# Shaping a minibinder for a thiol:disulfide interchange protein

Our target is a thiol:disulfide interchange protein from Mucilaginibacter.

Target sequence: MKILLGNFIMIFNKKHPGLICALILLLSGHSYAQQPNKKSGVSFKDGNLDAALSEAKRQHKSVFVDAYAVWCAPCQQLKKTTFQDKTLSAYFNSHFVNLSIDVEKGDGEKFAERYDVNSYPTLLFVDEDGKTITKIEGFVEAKSLLKTATSLK

Starting binder: DEEISEEELRRRVEEALRAMRVRVRVYRLDDYDFKSVVVKRPRRDDRRYRRIRRILRRLFGGDAGFGLLLRRGREVYTMLYGDYLIVIEPV

Predicted structure:
Amino acid sequence: MKILLGNFIMIFNKKHPGLICALILLLSGHSYAQQPNKKSGVSFKDGNLDAALSEAKRQHKSVFVDAYAVWCAPCQQLKKTTFQDKTLSAYFNSHFVNLSIDVEKGDGEKFAERYDVNSYPTLLFVDEDGKTITKIEGFVEAKSLLKTATSLK
Amino acid sequence: DEEISEEELRRRVEEALRAMRVRVRVYRLDDYDFKSVVVKRPRRDDRRYRRIRRILRRLFGGDAGFGLLLRRGREVYTMLYGDYLIVIEPV
């Protein structure tokens, strides 16, 4: 690049340092985002019960539902702790179709009416026809939730 | 501001709510015992909730995650702020 001297009109010199700094900040953000958030934990599908039921029928599985609201502190901690447990998540990912529903958005309000969800978190195990097997209200630790899930069979 | 201490956050919320009969506690979210805890959205006609929400939205400049937290049959107002849980209890 022969335009190092005096060519601050060229975005390359002064504006490139600014752009490079912005790229460094973006790369720092990208590096942070490169941490594998999907390495462990329960793998959830977002917000569609009918699709989850169809998949559950194809696989001959039950559906596990995490019914939450974004402002719900115990819901956030459930996602950060219980659903990140390696033993629980390995079991849930192999035995259920896992569905996560924000009950205050989209079709989530109809889900909450159908299953009488009035408090958060609400954890549901439903069969492939959408009939409730077990309903748990409140924060639950991984050991307890896993015990419930394994007792369904 | 995002690095505000637990004690400074409590103090600011207490000062903002000084005209109300409430006790304010602040916990680090990761240190709070959520065993069997549920939350509900406060009732539409809850005047105390609406006043608390209005004051704290002004204090923090935006939407906050508000709810009623139920612990052992006791209802308290709660708000998420970063990694903190703010608990506001009527006295």

Every structure and every effect on binding that we discuss is computed rather than measured.

## The binder's loop at 34 to 37 and the adjoining strand

In step 1, we change the binder's Phe34 to Asn, Lys35 to Thr and Val37 to Phe. This variant is predicted to bind worse, so the starting design remains our baseline, the design to beat.

Phe34 lies against the target's Ala73, Pro74, Gln77 and Phe139, and Asn keeps only Pro74. Thr35 settles against the target's Phe139, but Phe37 loses valine's backbone hydrogen bond to that residue and only grazes Pro74. The loop seems to lose its seating, though we cannot single out one change.

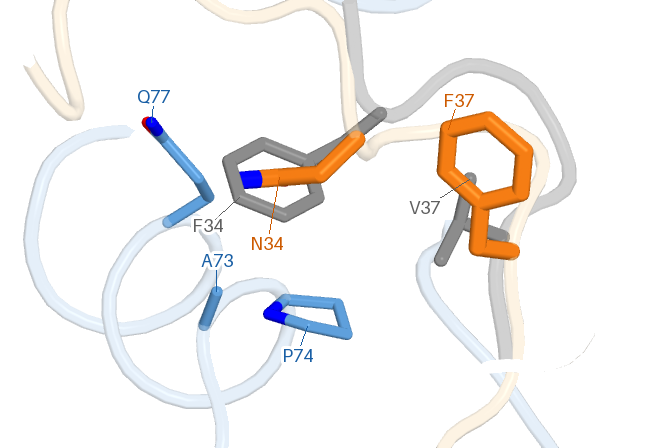
Phe34 to Asn and Val37 to Phe near the target's Ala73, Pro74 and Gln77, with the old binder laid onto the new pose, old side chains gray, new ones orange and target residues blue. Dashes in these pictures mark polar contacts in a single prediction; the text goes by what most predictions agree on, which may be fewer bonds.

Step 2 assesses Lys40 to Pro and Leu80 to Glu, and in the prediction the binder falls far below the baseline. Lys40, on the second strand, rests on the target's Ser119, and Leu80, on the fourth, covers the target's Trp71 and Ala73. The variant cannot be placed reliably, so we have no new contacts to read. Proline may distort the strand, or a charge may sit poorly on that nonpolar patch.

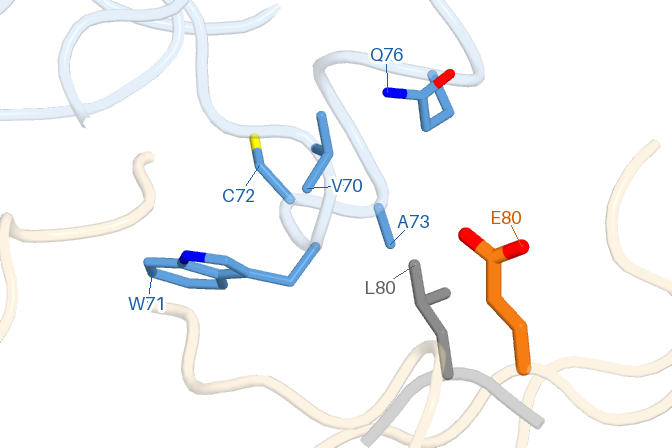
Leu80 to Glu beside the target's Trp71, Ala73 and Gln76.

Step 3 combines Lys35 to Glu, Ser36 to Gly and Val39 to Ala. The set appears beneficial to predicted binding, and all three changes enter the baseline.

Ala39 keeps valine's backbone hydrogen bond to the target's Tyr120 and still nestles against Trp71, Cys72 and Pro74, while the binder's Leu69 now reaches that proline too. Gly36 keeps the backbone bond to the target's Phe139. Perhaps smaller residues let this segment settle more comfortably. The gain comes even though Glu35 approaches the target's like-charged Glu141 and the binder's Val38 loses some packing.

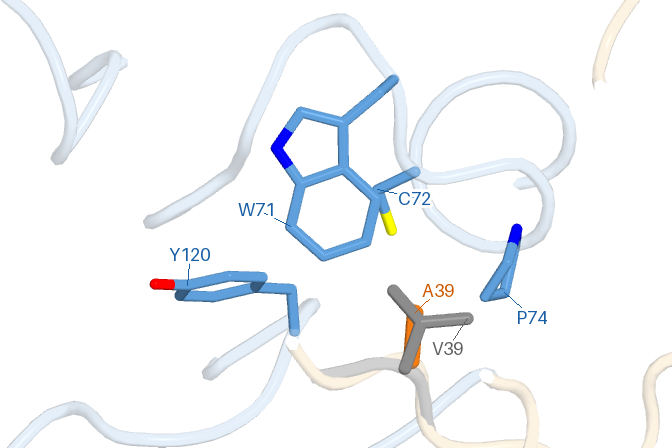
Val39 to Ala among the target's Trp71, Cys72, Pro74 and Tyr120.

## Around the target's Trp71, Pro74 and Phe139

Step 4 takes Phe34 to Tyr, Phe66 to Val and Leu80 to Tyr. Predicted binding moves downward, and we keep the baseline. Tyr34 preserves the old ring's contacts. However, Val66 loses a light touch on the target's Trp71, Tyr80 has no lasting contact where leucine met Trp71 and Ala73, and the binder's Ala39 also slips off that tryptophan. The likelier trouble is therefore around Trp71.

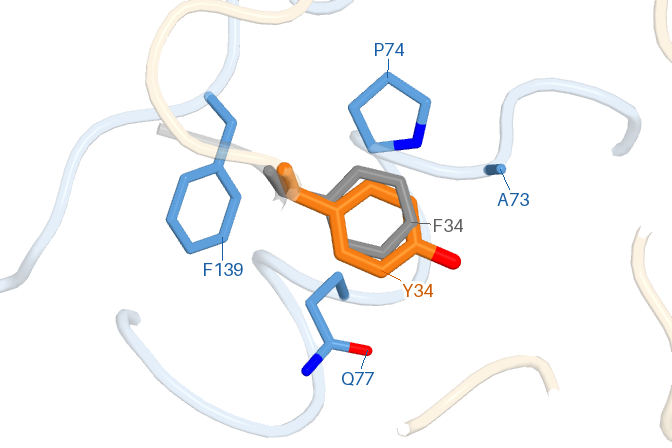
Phe34 to Tyr against the target's Ala73, Pro74, Gln77 and Phe139.

Step 5 brings Gly36 to Lys, Arg41 to Met and Leu85 to Tyr. Modeling suggests a large loss of affinity, so none is kept. Lys36 gives up the backbone bond to the target's Phe139. Met41 stays on the target's Trp71 but, being uncharged, cannot keep the salt bridge to Glu104. Tyr85 makes fuller contact with the target's Ala73, which evidently does not compensate.

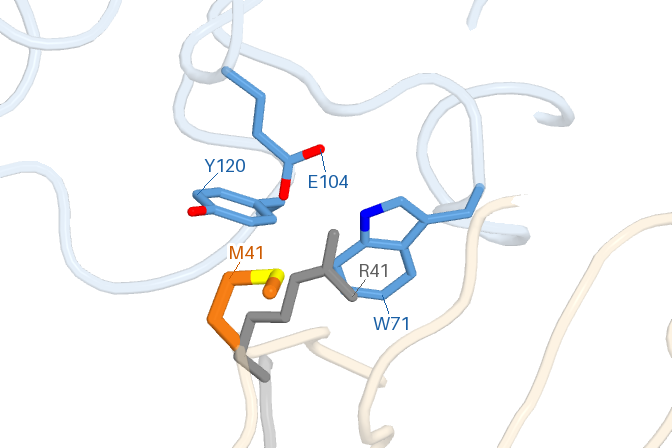
Arg41 to Met near the target's Trp71, Glu104 and Tyr120.

In step 6, introducing Phe34 to Tyr and Arg41 to Val leaves predicted affinity about level, and the baseline stands. Tyr34 again matches phenylalanine's contacts. Val41 holds on to the target's Trp71 without the bridge to Glu104. That bridge thus looks dispensable, which turns our suspicion in step 5 toward the changes at 36 or 85.

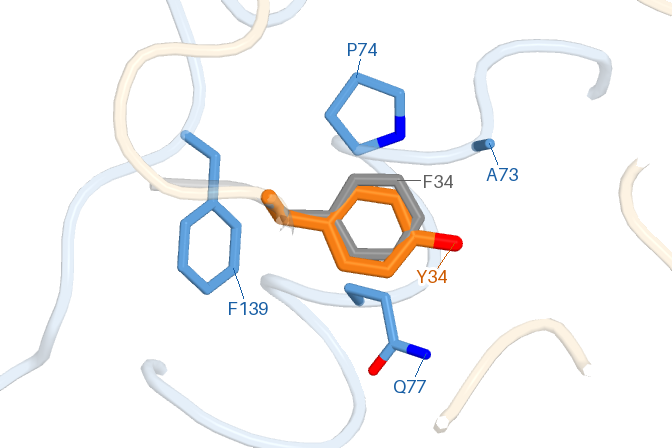
Phe34 to Tyr with the target's Ala73, Pro74, Gln77 and Phe139.

For step 7, the variant with Val37 to Ile and Val38 to Thr is predicted to bind much as the baseline does, and we set it aside. Ile37 comes off the target's Pro74 but retains the backbone bond to Phe139. Thr38 stays on the target's Ser119 and adds Glu137. Both replacements branch close to the backbone, as valine does, which may preserve the extended shape of this stretch.

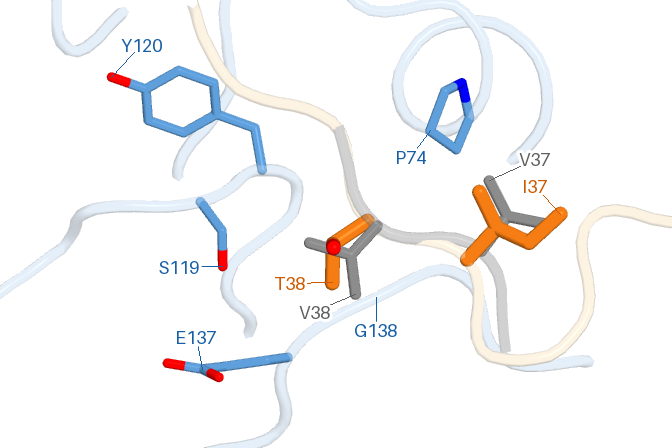
Val37 to Ile and Val38 to Thr near the target's Pro74, Ser119 and Glu137.

Step 8 assesses Phe34 to Gln, Glu35 to Asn and Phe66 to Trp. The modelled binder underperforms the baseline. Gln34 keeps most of the ring's partners but misses the target's Ala73. Asn35 removes the charge beside the target's Glu141, and Trp66, like the phenylalanine before it, only brushes the target's Trp71. Losing the ring at 34 is a plausible cause, as in step 1.

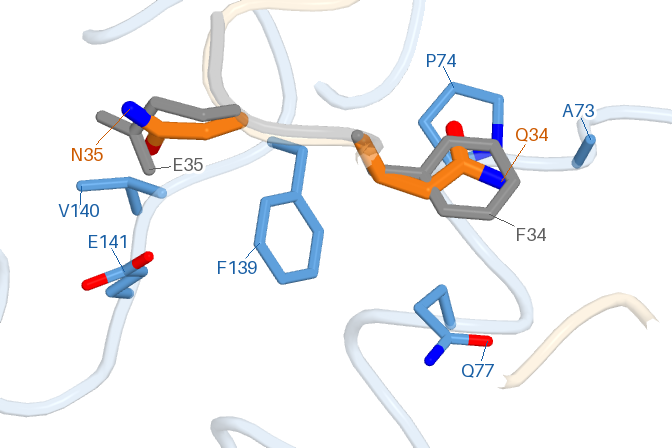
Phe34 to Gln and Glu35 to Asn near the target's Ala73, Pro74, Phe139 and Glu141.

Step 9 changes Phe34 to Leu, Gly36 to Ala and Leu69 to Val. Together they appear highly detrimental to predicted binding, and we drop them. Leu34 misses the target's Ala73 and Phe139, Ala36 loses the backbone bond to Phe139, and the shorter Val69 no longer reaches the target's Pro74. Each change sounds conservative, yet together they loosen contacts on both the target's helix and its Phe139 loop.

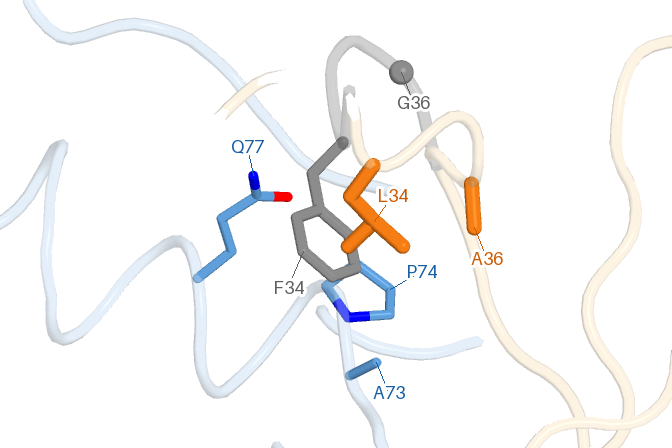
Phe34 to Leu and Gly36 to Ala near the target's Ala73, Pro74 and Gln77, with the old binder laid onto the new pose.

## Along the target's stretch from Val70 to Lys80

After step 10, Leu80 to Tyr and Asp83 to Asn, computed binding moves neither up nor down, and the baseline stays. Tyr80 covers the target's Trp71 and Ala73, as leucine does, and adds a hydrogen bond to the backbone of Val70. The binder's position 83 makes no lasting contact in either form. So tyrosine can fit at 80, and its disengagement in step 4 may reflect the accompanying change at 66.

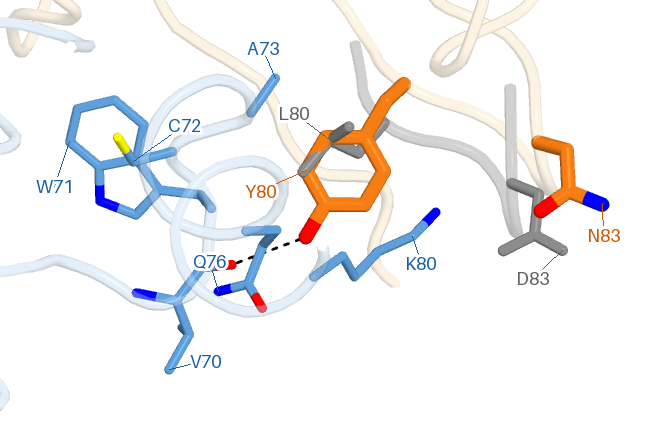
Leu80 to Tyr and Asp83 to Asn with the target's Val70, Trp71, Ala73 and Lys80.

Step 11 takes Phe34 to Trp and Glu35 to Gln. Modeling suggests that the binder retains its affinity, and neither change is adopted. Trp34 meets the same target residues as phenylalanine, while Gln35 trades the like-charge pairing for a hydrogen bond to the backbone of the target's Glu141. Elsewhere, the binder's Asp30 loses its bond to the target's Gln77, and its Ala39 leaves the target's Trp71. Gains and losses may cancel.

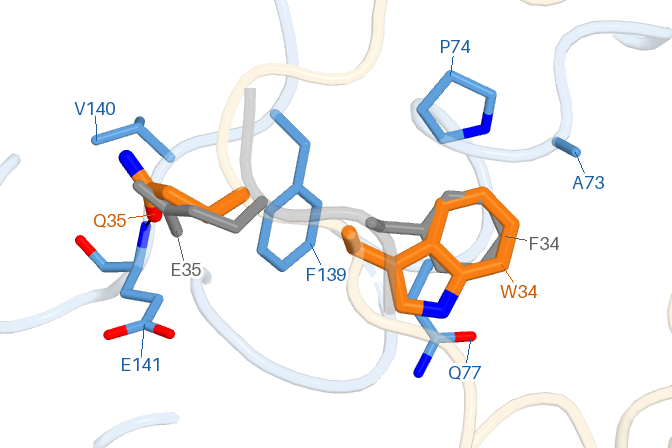
Phe34 to Trp and Glu35 to Gln near the target's Pro74, Gln77, Phe139 and Glu141.

In step 12, introducing Leu29 to Tyr and Ala39 to Ser lowers predicted affinity, so both are discarded. Leu29 only skims the target's helix, whereas Tyr29 lies along it and hydrogen-bonds to the backbone of Ala73 and Gln77. But Ser39, while still bonded to the target's Tyr120, loses Pro74, and the binder's Asp30 lets go of the target's Gln77. A hydroxyl may suit the largely nonpolar site around 39 poorly. Notice that new contacts need not mean a better design.

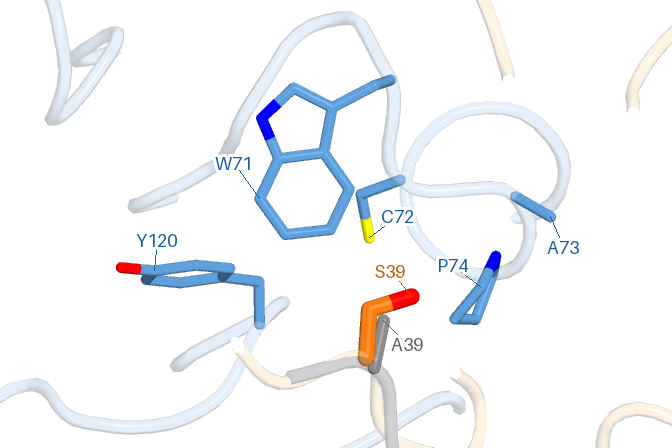
Ala39 to Ser among the target's Trp71, Cys72, Pro74 and Tyr120.

Step 13 assesses Leu29 to Lys and Glu35 to Gln. The binder is predicted to perform like the baseline, which we keep. Lys29 turns a glancing contact into a hydrogen bond with the target's Gln76, and Gln35 only grazes the target's Phe139 and Glu141. Once again, removing the negative charge at 35 brings no visible gain, so any repulsion there is probably mild.

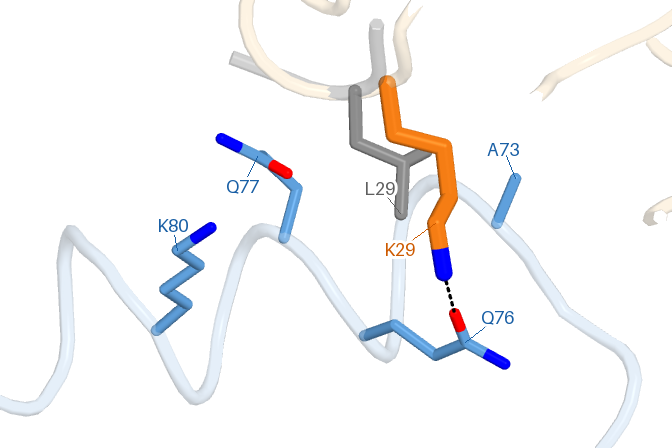
Leu29 to Lys beside the target's Ala73, Gln76, Gln77 and Lys80.

Step 14, Phe66 to Leu with Leu80 to Phe, appears detrimental to predicted binding and is not kept. Leu66 loses the faint contact with the target's Trp71, and Phe80 leaves that tryptophan to sit on Ala73 and Gln76. The binder's Ala39 also comes off the tryptophan, and its Asp30 loses the bond to the target's Gln77. This echoes step 4, suggesting that Phe66 helps position its neighbors.

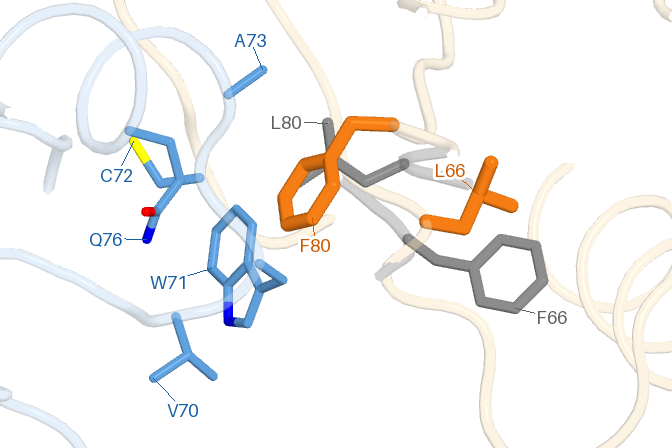
Leu80 to Phe and Phe66 to Leu near the target's Trp71, Ala73 and Gln76.

After step 15, Leu29 to Thr and Leu80 to Gln, predicted binding moves upward, and both changes join the baseline.

Gln80 stays against the target's Ala73 and exchanges leucine's nonpolar contact with Trp71 for a hydrogen bond to that residue's backbone. Thr29 only brushes the target's Gln77, and the binder's Val38 regains the target's Glu137. A neutral amide can pair with exposed backbone without burying a charge, which makes Gln80 an attractive explanation, although neither change is tested alone.

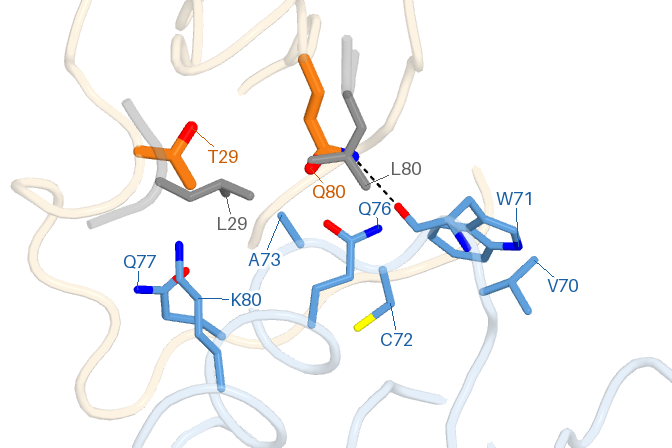
Leu80 to Gln and Leu29 to Thr near the target's Trp71, Ala73, Gln76 and Gln77.

## The strand beside the target's Ser119

Step 16 changes Gly36 to Asp, Val38 to Gln and Gln80 to His. Modeling suggests that the binder loses a great deal of affinity, and the baseline holds. His80 loses glutamine's grip on the target's Trp71 and Ala73. Gln38 hydrogen-bonds to the target's Ser119 but leaves Gly138. Asp36 keeps its backbone bond, although neighboring Glu35 loses one to the backbone of the target's Glu141. Replacing Gly36 again accompanies a large drop, perhaps because the loop prefers glycine's conformational freedom.

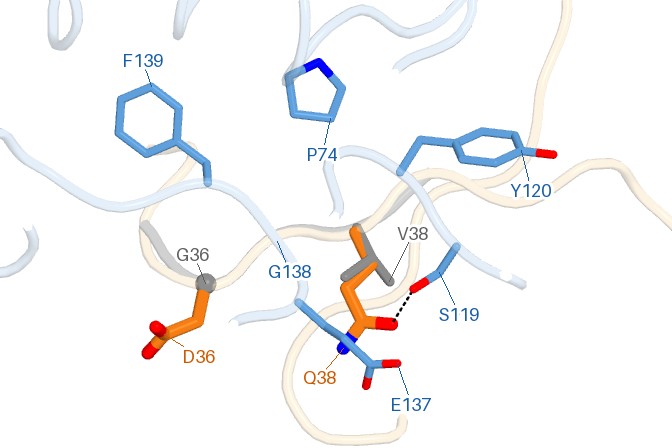
Val38 to Gln and Gly36 to Asp near the target's Ser119, Glu137, Gly138 and Phe139.

In step 17, introducing Val38 to Ser and Lys40 to Glu lowers predicted affinity, and we keep neither. Val38 fits against the target's Ser119, Glu137 and Gly138, whereas serine makes only glancing contacts. Glu40 rests on the target's Ser119 as lysine does, and the binder's Gln80 gains a bond to the target's Gln76. Lost packing at 38 is the visible suspect, though the charge reversal could contribute.

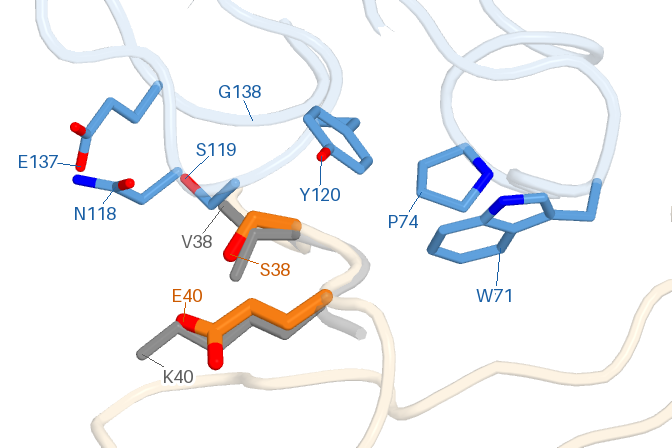
Val38 to Ser and Lys40 to Glu near the target's Ser119, Tyr120, Glu137 and Gly138.

In step 18, introducing Arg10 to Glu, Thr29 to Ile and Val38 to Ser also lowers predicted affinity, leaving the baseline in place. Position 10, in the binder's helix, has no lasting target contact either way, and Ile29 brushes the target's Gln77 as threonine does. Ser38 again loses valine's packing, and the binder's Gln80 comes off the target's Ala73. The shared serine strengthens the case against a small side chain at 38.

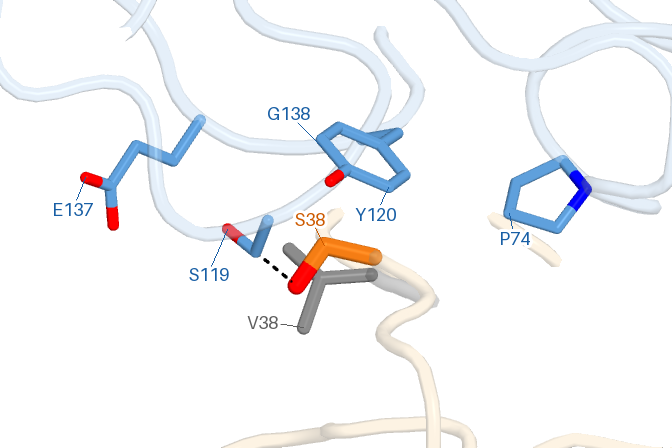
Val38 to Ser with the target's Pro74, Ser119, Tyr120, Glu137 and Gly138.

## The whole interface

Our best design is the baseline from step 15, predicted to bind far better than the start, with a confidently modelled interface. It carries Leu29 to Thr, Lys35 to Glu, Ser36 to Gly, Val39 to Ala and Leu80 to Gln.

Final binder: DEEISEEELRRRVEEALRAMRVRVRVYRTDDYDFEGVVAKRPRRDDRRYRRIRRILRRLFGGDAGFGLLLRRGREVYTMQYGDYLIVIEPV

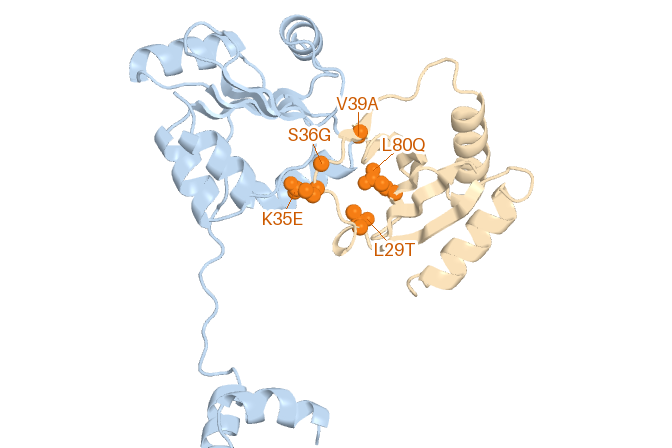
The final complex, with the target pale blue, the binder pale orange and side chains that differ from the start as orange spheres.

So what does this target want? Because the changes come in groups, each preference is an inference. The predictions favor a binder segment held by backbone hydrogen bonds, from positions 36 and 37 to the target's Phe139 and from 39 to its Tyr120. Along it, they favor glycine at 36, valine or isoleucine at 37, valine or threonine at 38, and a small nonpolar alanine at 39.

Around that segment, they favor an aromatic ring at 34, spanning the target's Ala73, Pro74, Gln77 and Phe139, and a residue at 80 that engages both the target's Trp71 and Ala73, with glutamine in the best design. The binder's Phe66 and Leu69 seem worth keeping, while positions 29, 35 and 41 look more forgiving.

The predictions disfavor designs that replace Gly36, remove the ring at 34, shrink Phe66, put serine at 38 or 39, or pair proline at 40 with glutamate at 80.